Eighty-odd words aside, the design starts here.

A minibinder for a cupin protein, replacement by replacement

The target is a cupin domain-containing protein from Gemmatimonadota: MNVIDLLDTARAIPSRGGDRPATAIAIDTPDVRVVLFRLAPGQQVPPHTSPSTVVLNVLAGQGWVVGAEGERSCRAGEVIAYAPEERHGMHAGDRELIIAATIAPRPGRVAEVAA

The starting design is a 76-residue minibinder: NEDEERSLKVRFDLPTKRKLNKLIAQIVEIGKKYPNVKILVDQLFGPFYDVTIIFKKKYEKEGKAVFALLEEIKAQ

Co-folded model of the target and the binder:
Amino acid sequence: MNVIDLLDTARAIPSRGGDRPATAIAIDTPDVRVVLFRLAPGQQVPPHTSPSTVVLNVLAGQGWVVGAEGERSCRAGEVIAYAPEERHGMHAGDRELIIAATIAPRPGRVAEVAA
Amino acid sequence: NEDEERSLKVRFDLPTKRKLNKLIAQIVEIGKKYPNVKILVDQLFGPFYDVTIIFKKKYEKEGKAVFALLEEIKAQ
């Protein structure tokens, strides 16, 4: 059993400049990964696809996620589930947005160069 | 302990498969130059990838050289 306080963990991630969010891995098992995203105002994860199911839990703040007909607003307490190959992404507006993304199956190793 | 394993991590934003494949080719060439350093590429989420550099403490200079090369590539 592994217990993580997602909000405390996300808020401890050092803020970053630029248009990409600060991130940390909260859970990483052979079958599933949970990634925390701390989006300062204006930051985004651009629309993209994955072979995995992606579940976004909005932990704090408000912002936007990719929806069926463009962008959809989102707020703390909402869960958004994306099927495999469904476009997904997120961005903060003028407020901080904190999201936990659960990806199953876990994204794999793409390359390894041995010592 | 000089045999202690150390690691460094560089995060890349690679929006296309072409950019991912270019980075992998560069990492393969770096690995040939620094045989005492292991380099792993993992997809984190969407276009974000983590490159982990693993080395024993006695090879810290090589590990840091690989890190500097990866940071330079990221800045391009």

The site combines a strand surface, including target Ile25, Val35 and Phe37, with nearby loops and the target's C-terminal stretch. The binder's second strand pairs with that stretch at target Val110, Ala111 and Val113. All structures and binding effects here are computed, not measured. Replacements are in the binder, and each variant is made from, and compared with, the best design so far.

1. Would p.Lys38Arg with p.Gly46Thr be a step backward? Result: Yes, predicted binding worsens. Lys38, in the second strand, forms a salt bridge with target Glu112, while Gly46, in the following loop, grazes target His48. The variant has no reliable pose. Arginine keeps the charge and threonine restricts a flexible backbone, but either could be responsible.

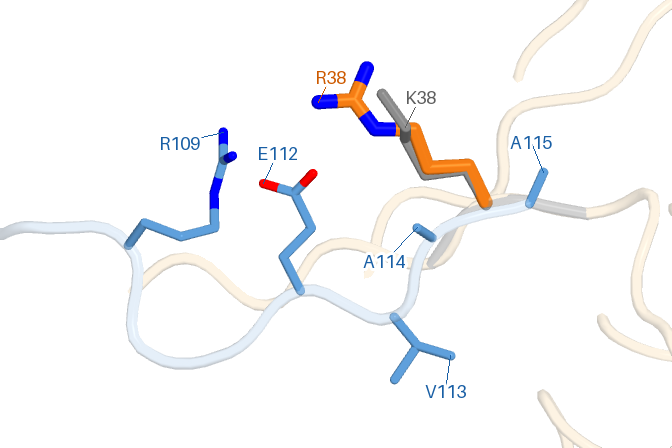
The p.Lys38Arg variant is overlaid on the earlier pose near target Arg109, Glu112 and Val113, with the old side chain gray, the new one orange and target residues blue. Dashes in these pictures mark polar contacts in a single prediction; a bond that most other predictions lack is treated as absent in the text.

2. Which way does affinity move with p.Gln43Glu? Result: Upward, in the prediction. This second-strand position keeps its backbone hydrogen bond to target Arg33, and adds contact with target Pro107 and a backbone bond to target Gly108. The strand may sit more snugly against that loop. Glu43 is carried forward.

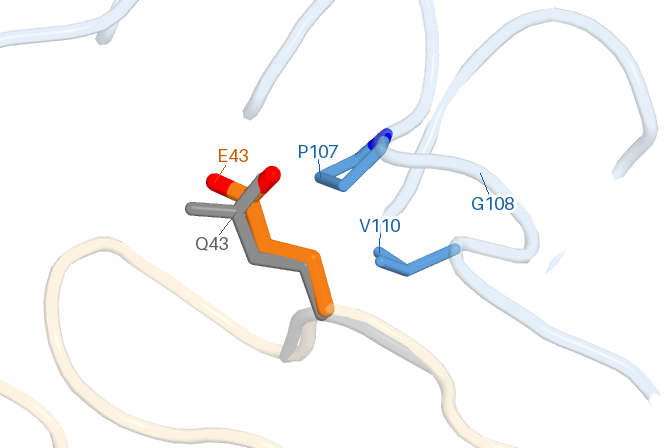
Here p.Gln43Glu appears with target Pro107, Gly108 and Val110.

3. Does p.Glu43Pro hurt binding? Result: No, modelled binding is essentially unchanged. Proline has no amide hydrogen to donate, and the bond to target Gly108 disappears, but its ring rests against target Pro107, Gly108 and Val110. That packing may compensate, and a negative charge seems unnecessary. Glu43 stays.

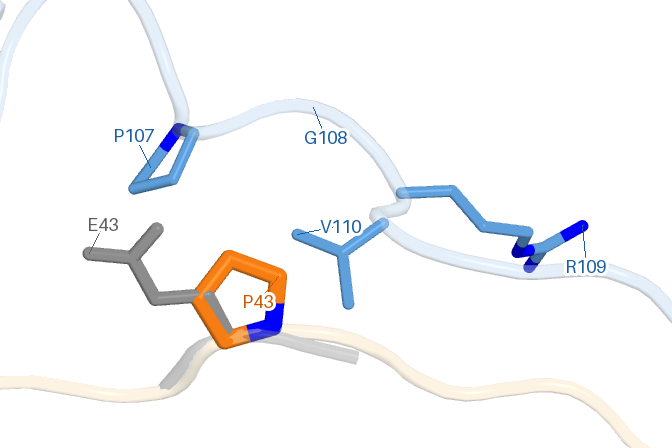
Target Pro107 through Val110 are drawn with p.Glu43Pro.

4. Would skipping p.Gly46Leu with p.Phe48Tyr mean missing a better binder? Result: No, predicted binding declines sharply. Phe48, in the third strand, lies against target Arg20, Phe37 and Val45, and the variant cannot be placed with confidence. Bulk at loop position 46 may be the trouble, as in variant 1, though neither variant isolates it.

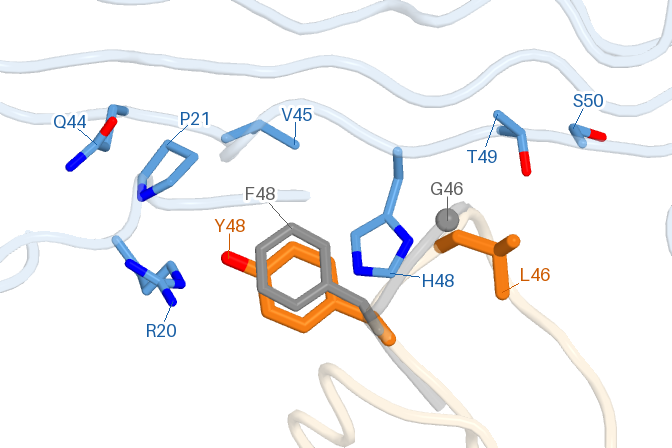
This view shows p.Gly46Leu and p.Phe48Tyr with target Arg20, Val45 and His48.

5. Does p.Phe48Leu make a weaker binder? Result: No, computed binding is about the same. The smaller leucine gives up the ring's packing and only brushes target Thr23 and Phe37, suggesting that the ring contributes little. Phe48 remains.

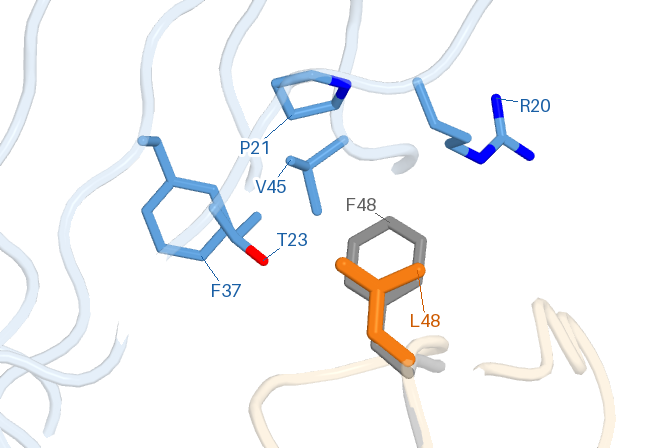
Here p.Phe48Leu appears with target Arg20, Thr23, Phe37 and Val45.

6. Would p.Asp42Ala be a step backward? Result: Yes, expected binding worsens. Asp42, in the second strand, lies against target Arg109 and forms a salt bridge with it. Alanine cannot pair with that positive charge, and no dependable pose emerges. The bridge probably helps hold the strand in place.

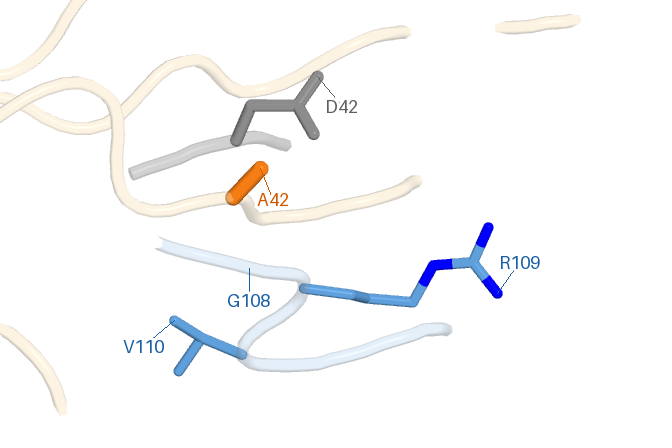
Target Gly108, Arg109 and Val110 are drawn with p.Asp42Ala.

7. Where does affinity go with p.Leu44Ala? Result: It stays about level in the model. Alanine loses the leucine's hydrophobic contacts with target Ile25 and Val35 but keeps the backbone hydrogen bond to target Arg33. Leucine apparently gains little from this patch, though it stays in the design.

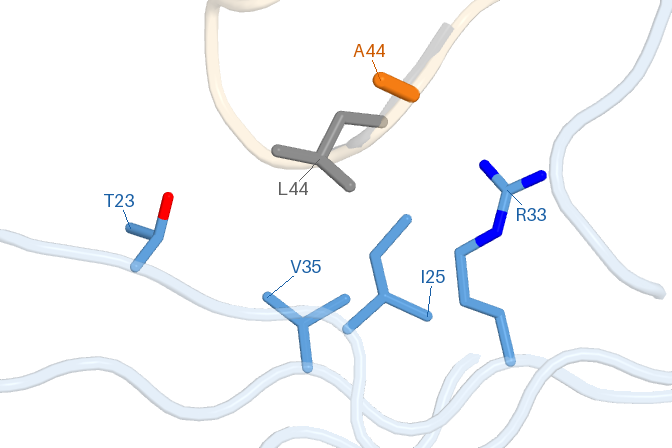
This view shows p.Leu44Ala with target Ile25, Arg33 and Val35.

8. Does p.Leu44Gly hurt binding? Result: Yes, predicted binding suffers badly. The model no longer settles on a pose. Since alanine is tolerated, lost leucine contacts are an unlikely explanation. More plausibly, glycine's flexibility loosens the second strand where it bonds to target Arg33.

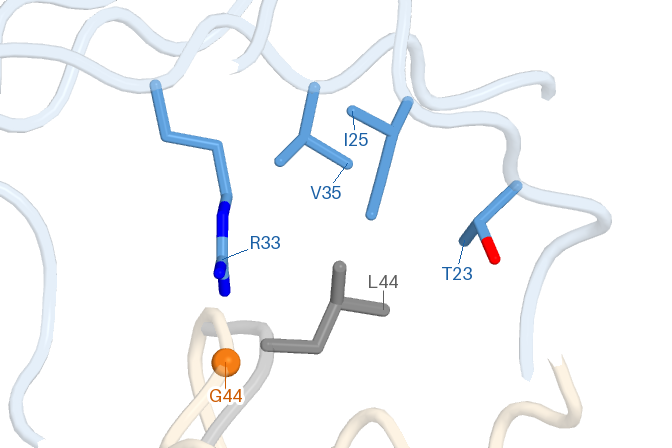
Here p.Leu44Gly appears with target Ile25, Arg33 and Val35.

9. Would leaving out p.Glu43Ile mean missing a better binder? Result: No, computed binding declines. Isoleucine preserves the backbone bonds to target Arg33 and Gly108 and the contact with target Pro107, and even reaches target Val110. The contacts do not explain the decline, and Glu43 stays.

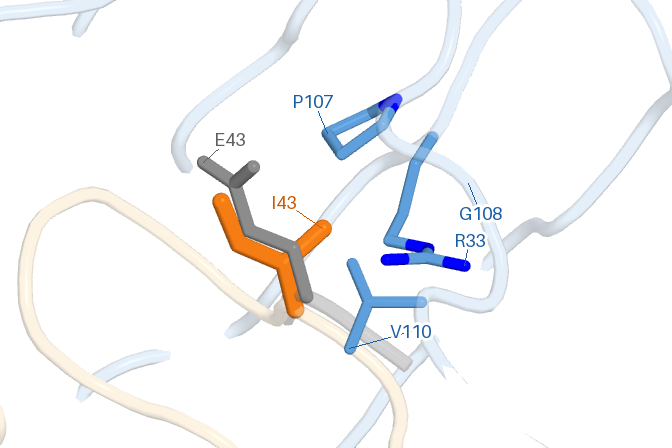
Target Arg33, Pro107, Gly108 and Val110 are drawn with p.Glu43Ile.

10. Does p.Leu44Tyr make a weaker binder? Result: No, a much stronger one is predicted. Tyrosine retains the contacts with target Ile25, Val35 and Arg33, and also touches and hydrogen-bonds to target Thr23. A ring tipped with a hydroxyl seems to suit a hydrophobic patch with a polar edge. Tyr44 is carried forward.

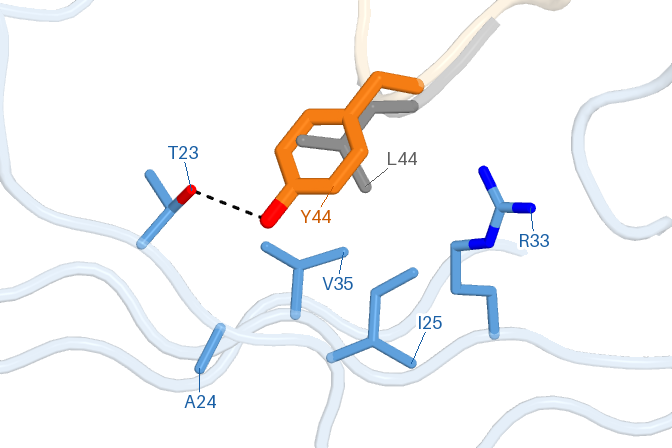
This view shows p.Leu44Tyr with target Thr23, Ile25 and Val35.

11. Would p.Leu40Asp with p.Val41Trp be a step backward? Result: Yes, a large one in the prediction. In the second strand, Leu40 lies against target Arg109 and Glu112, while Val41 meets target Val110 and Ala111 through packing and backbone bonds. The variant has no trustworthy pose. Aspartate might repel target Glu112, or tryptophan might crowd the paired strands; their effects cannot be separated.

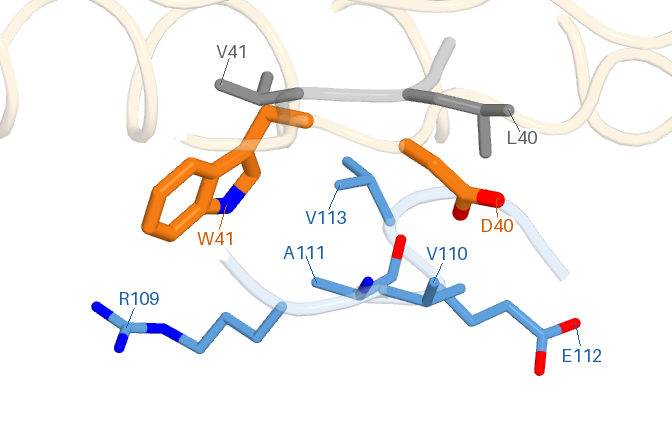
Here p.Leu40Asp and p.Val41Trp appear with target Arg109 through Val113.

12. Which way does affinity move with p.Pro47Ile? Result: Hardly at all, by computation. In the loop, proline touches target His48, and isoleucine adds target Val45 and Pro46. Meanwhile, binder Phe45 loses contact with target Val45 and His88, so gains and losses may cancel. The variant is set aside.

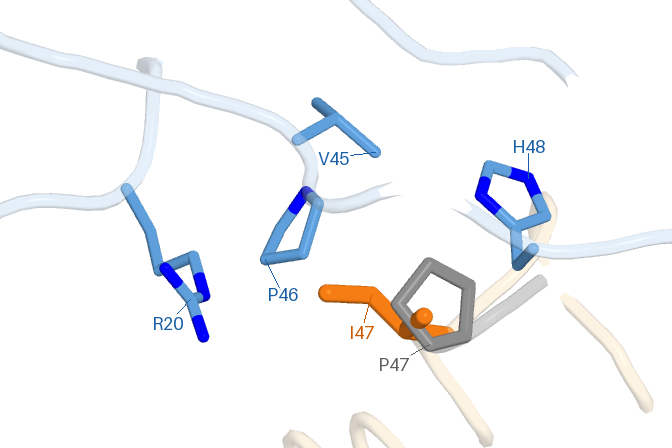
Target Arg20, Val45, Pro46 and His48 are drawn with p.Pro47Ile.

13. Does p.Phe45Tyr with p.Pro47Ile hurt binding? Result: No, the pair is predicted to help. Tyr45, in the second strand, occupies phenylalanine's largely hydrophobic pocket of target Phe37, Val54, Met90, Ala101 and Ile103, trading target Val45 and His88 for His48. Ile47 meets target Arg20, Pro46 and His48. Because Ile47 alone is neutral, the gain appears to need tyrosine, perhaps in combination with it. Both are carried forward.

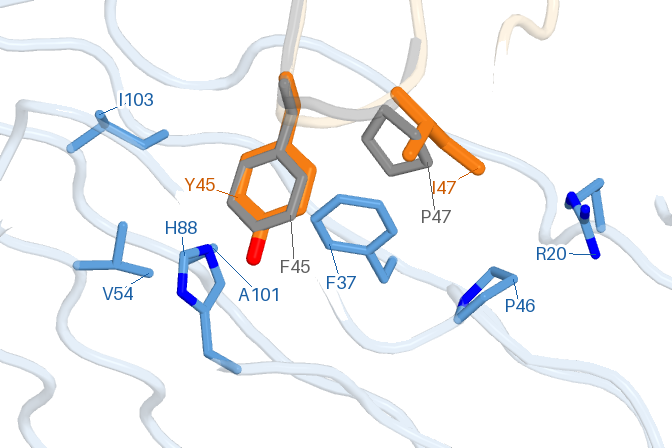
This view shows p.Phe45Tyr and p.Pro47Ile with target Arg20, Phe37, Pro46 and Val54.

14. Would passing over p.Tyr45Thr mean missing a better binder? Result: No, it is expected to bind about the same. Threonine touches only target Val35 and Phe37, leaving most of the pocket, while binder Asp42 gains a hydrogen bond to the backbone of target Arg109. That bond may compensate, but filling the pocket appears optional. Tyr45 stays.

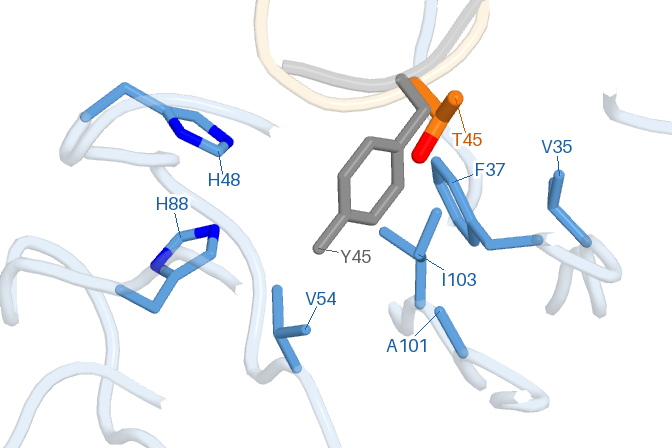
Here p.Tyr45Thr appears with target Val35, Phe37, Val54 and Ile103.

15. Does p.Ala25Glu make a weaker binder? Result: No, predicted binding holds steady. Neither residue at this first-helix position makes lasting contact with the target, which probably explains why the added charge matters little. Ala25 remains.

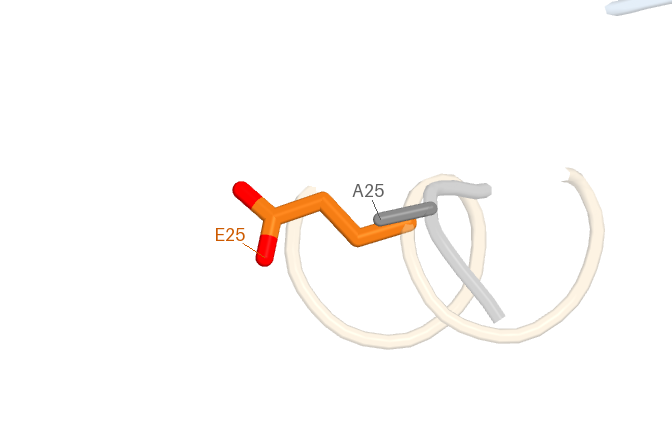
The view of p.Ala25Glu has no target residue close enough to draw.

16. Would p.Ser7Thr be a step backward? Result: No, in the model it is more like standing still. Threonine generally suits strands, but at this first-strand position it has no persistent target contact, just like serine. Ser7 stays.

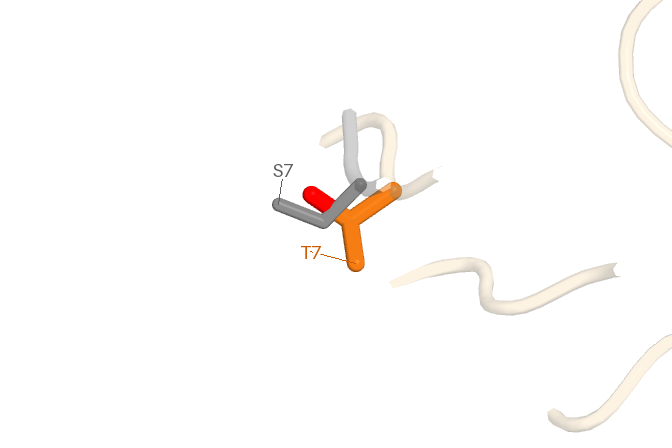
Here p.Ser7Thr appears with no target residue in drawing range.

17. Where does affinity go with p.Phe48Gln? Result: Nowhere much, according to the prediction. Glutamine loses the ring's contacts with target Arg20 and Val45. Binder Tyr45 also shifts, gaining target Val45 and losing target His48, Met90 and Ala101. As with leucine, the ring at 48 looks dispensable, though Phe48 is retained.

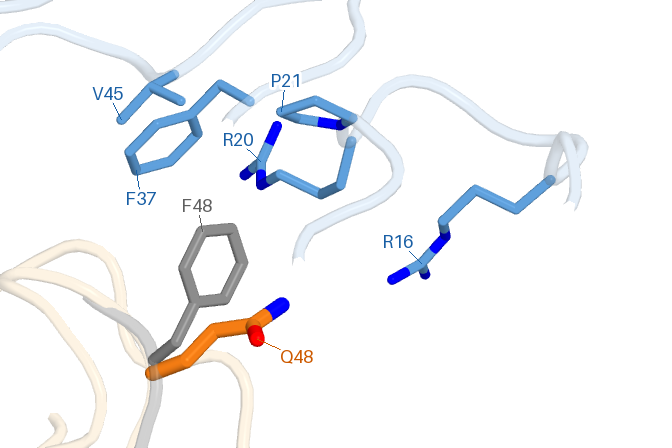
Target Arg20, Pro21, Phe37 and Val45 are drawn with p.Phe48Gln.

18. Does p.Asn21Lys hurt binding? Result: No, computed binding barely changes. Neither side chain at this first-helix position consistently reaches the target, so the new positive charge presumably finds no partner there. Asn21 stays.

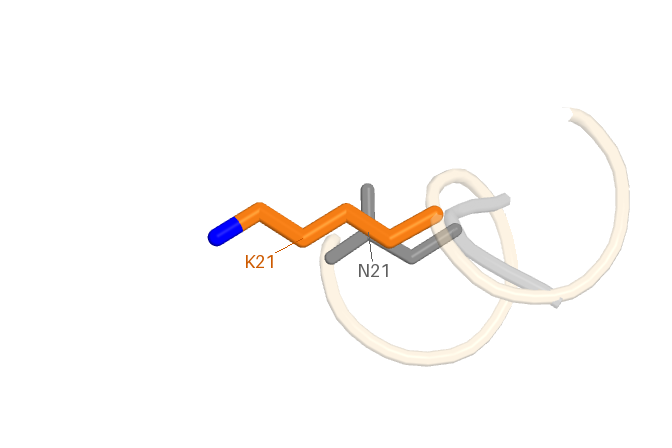
No target residue is near enough to draw beside p.Asn21Lys.

The best design overall is variant 13, carrying p.Gln43Glu, p.Leu44Tyr, p.Phe45Tyr and p.Pro47Ile. It is predicted to bind far better than the starting design, with a confidently modelled interface.

Its sequence is: NEDEERSLKVRFDLPTKRKLNKLIAQIVEIGKKYPNVKILVDEYYGIFYDVTIIFKKKYEKEGKAVFALLEEIKAQ

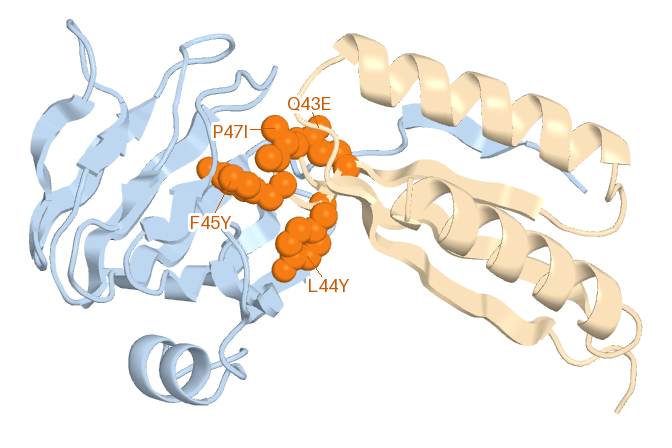
The final complex shows the target in pale blue, the binder in pale orange and the side chains that differ from the start as orange spheres.

So what does this target want? The predictions favor a binder strand whose backbone bonds to target Arg33, Gly108, Val110, Ala111 and Val113. Along it, they favor Asp42 opposite target Arg109, glutamate or proline at 43, and above all Tyr44, which covers target Ile25 and Val35 and hydrogen-bonds to target Thr23. Tyrosine or threonine serves at 45 alongside Ile47. Binder position 48 tolerates leucine or glutamine, and the replacements at 7, 21 and 25 make little difference.

The predictions argue against alanine at 42, isoleucine at 43 and glycine at 44. They also favor keeping binder Lys38, Leu40, Val41 and Gly46, though that evidence comes only from paired replacements.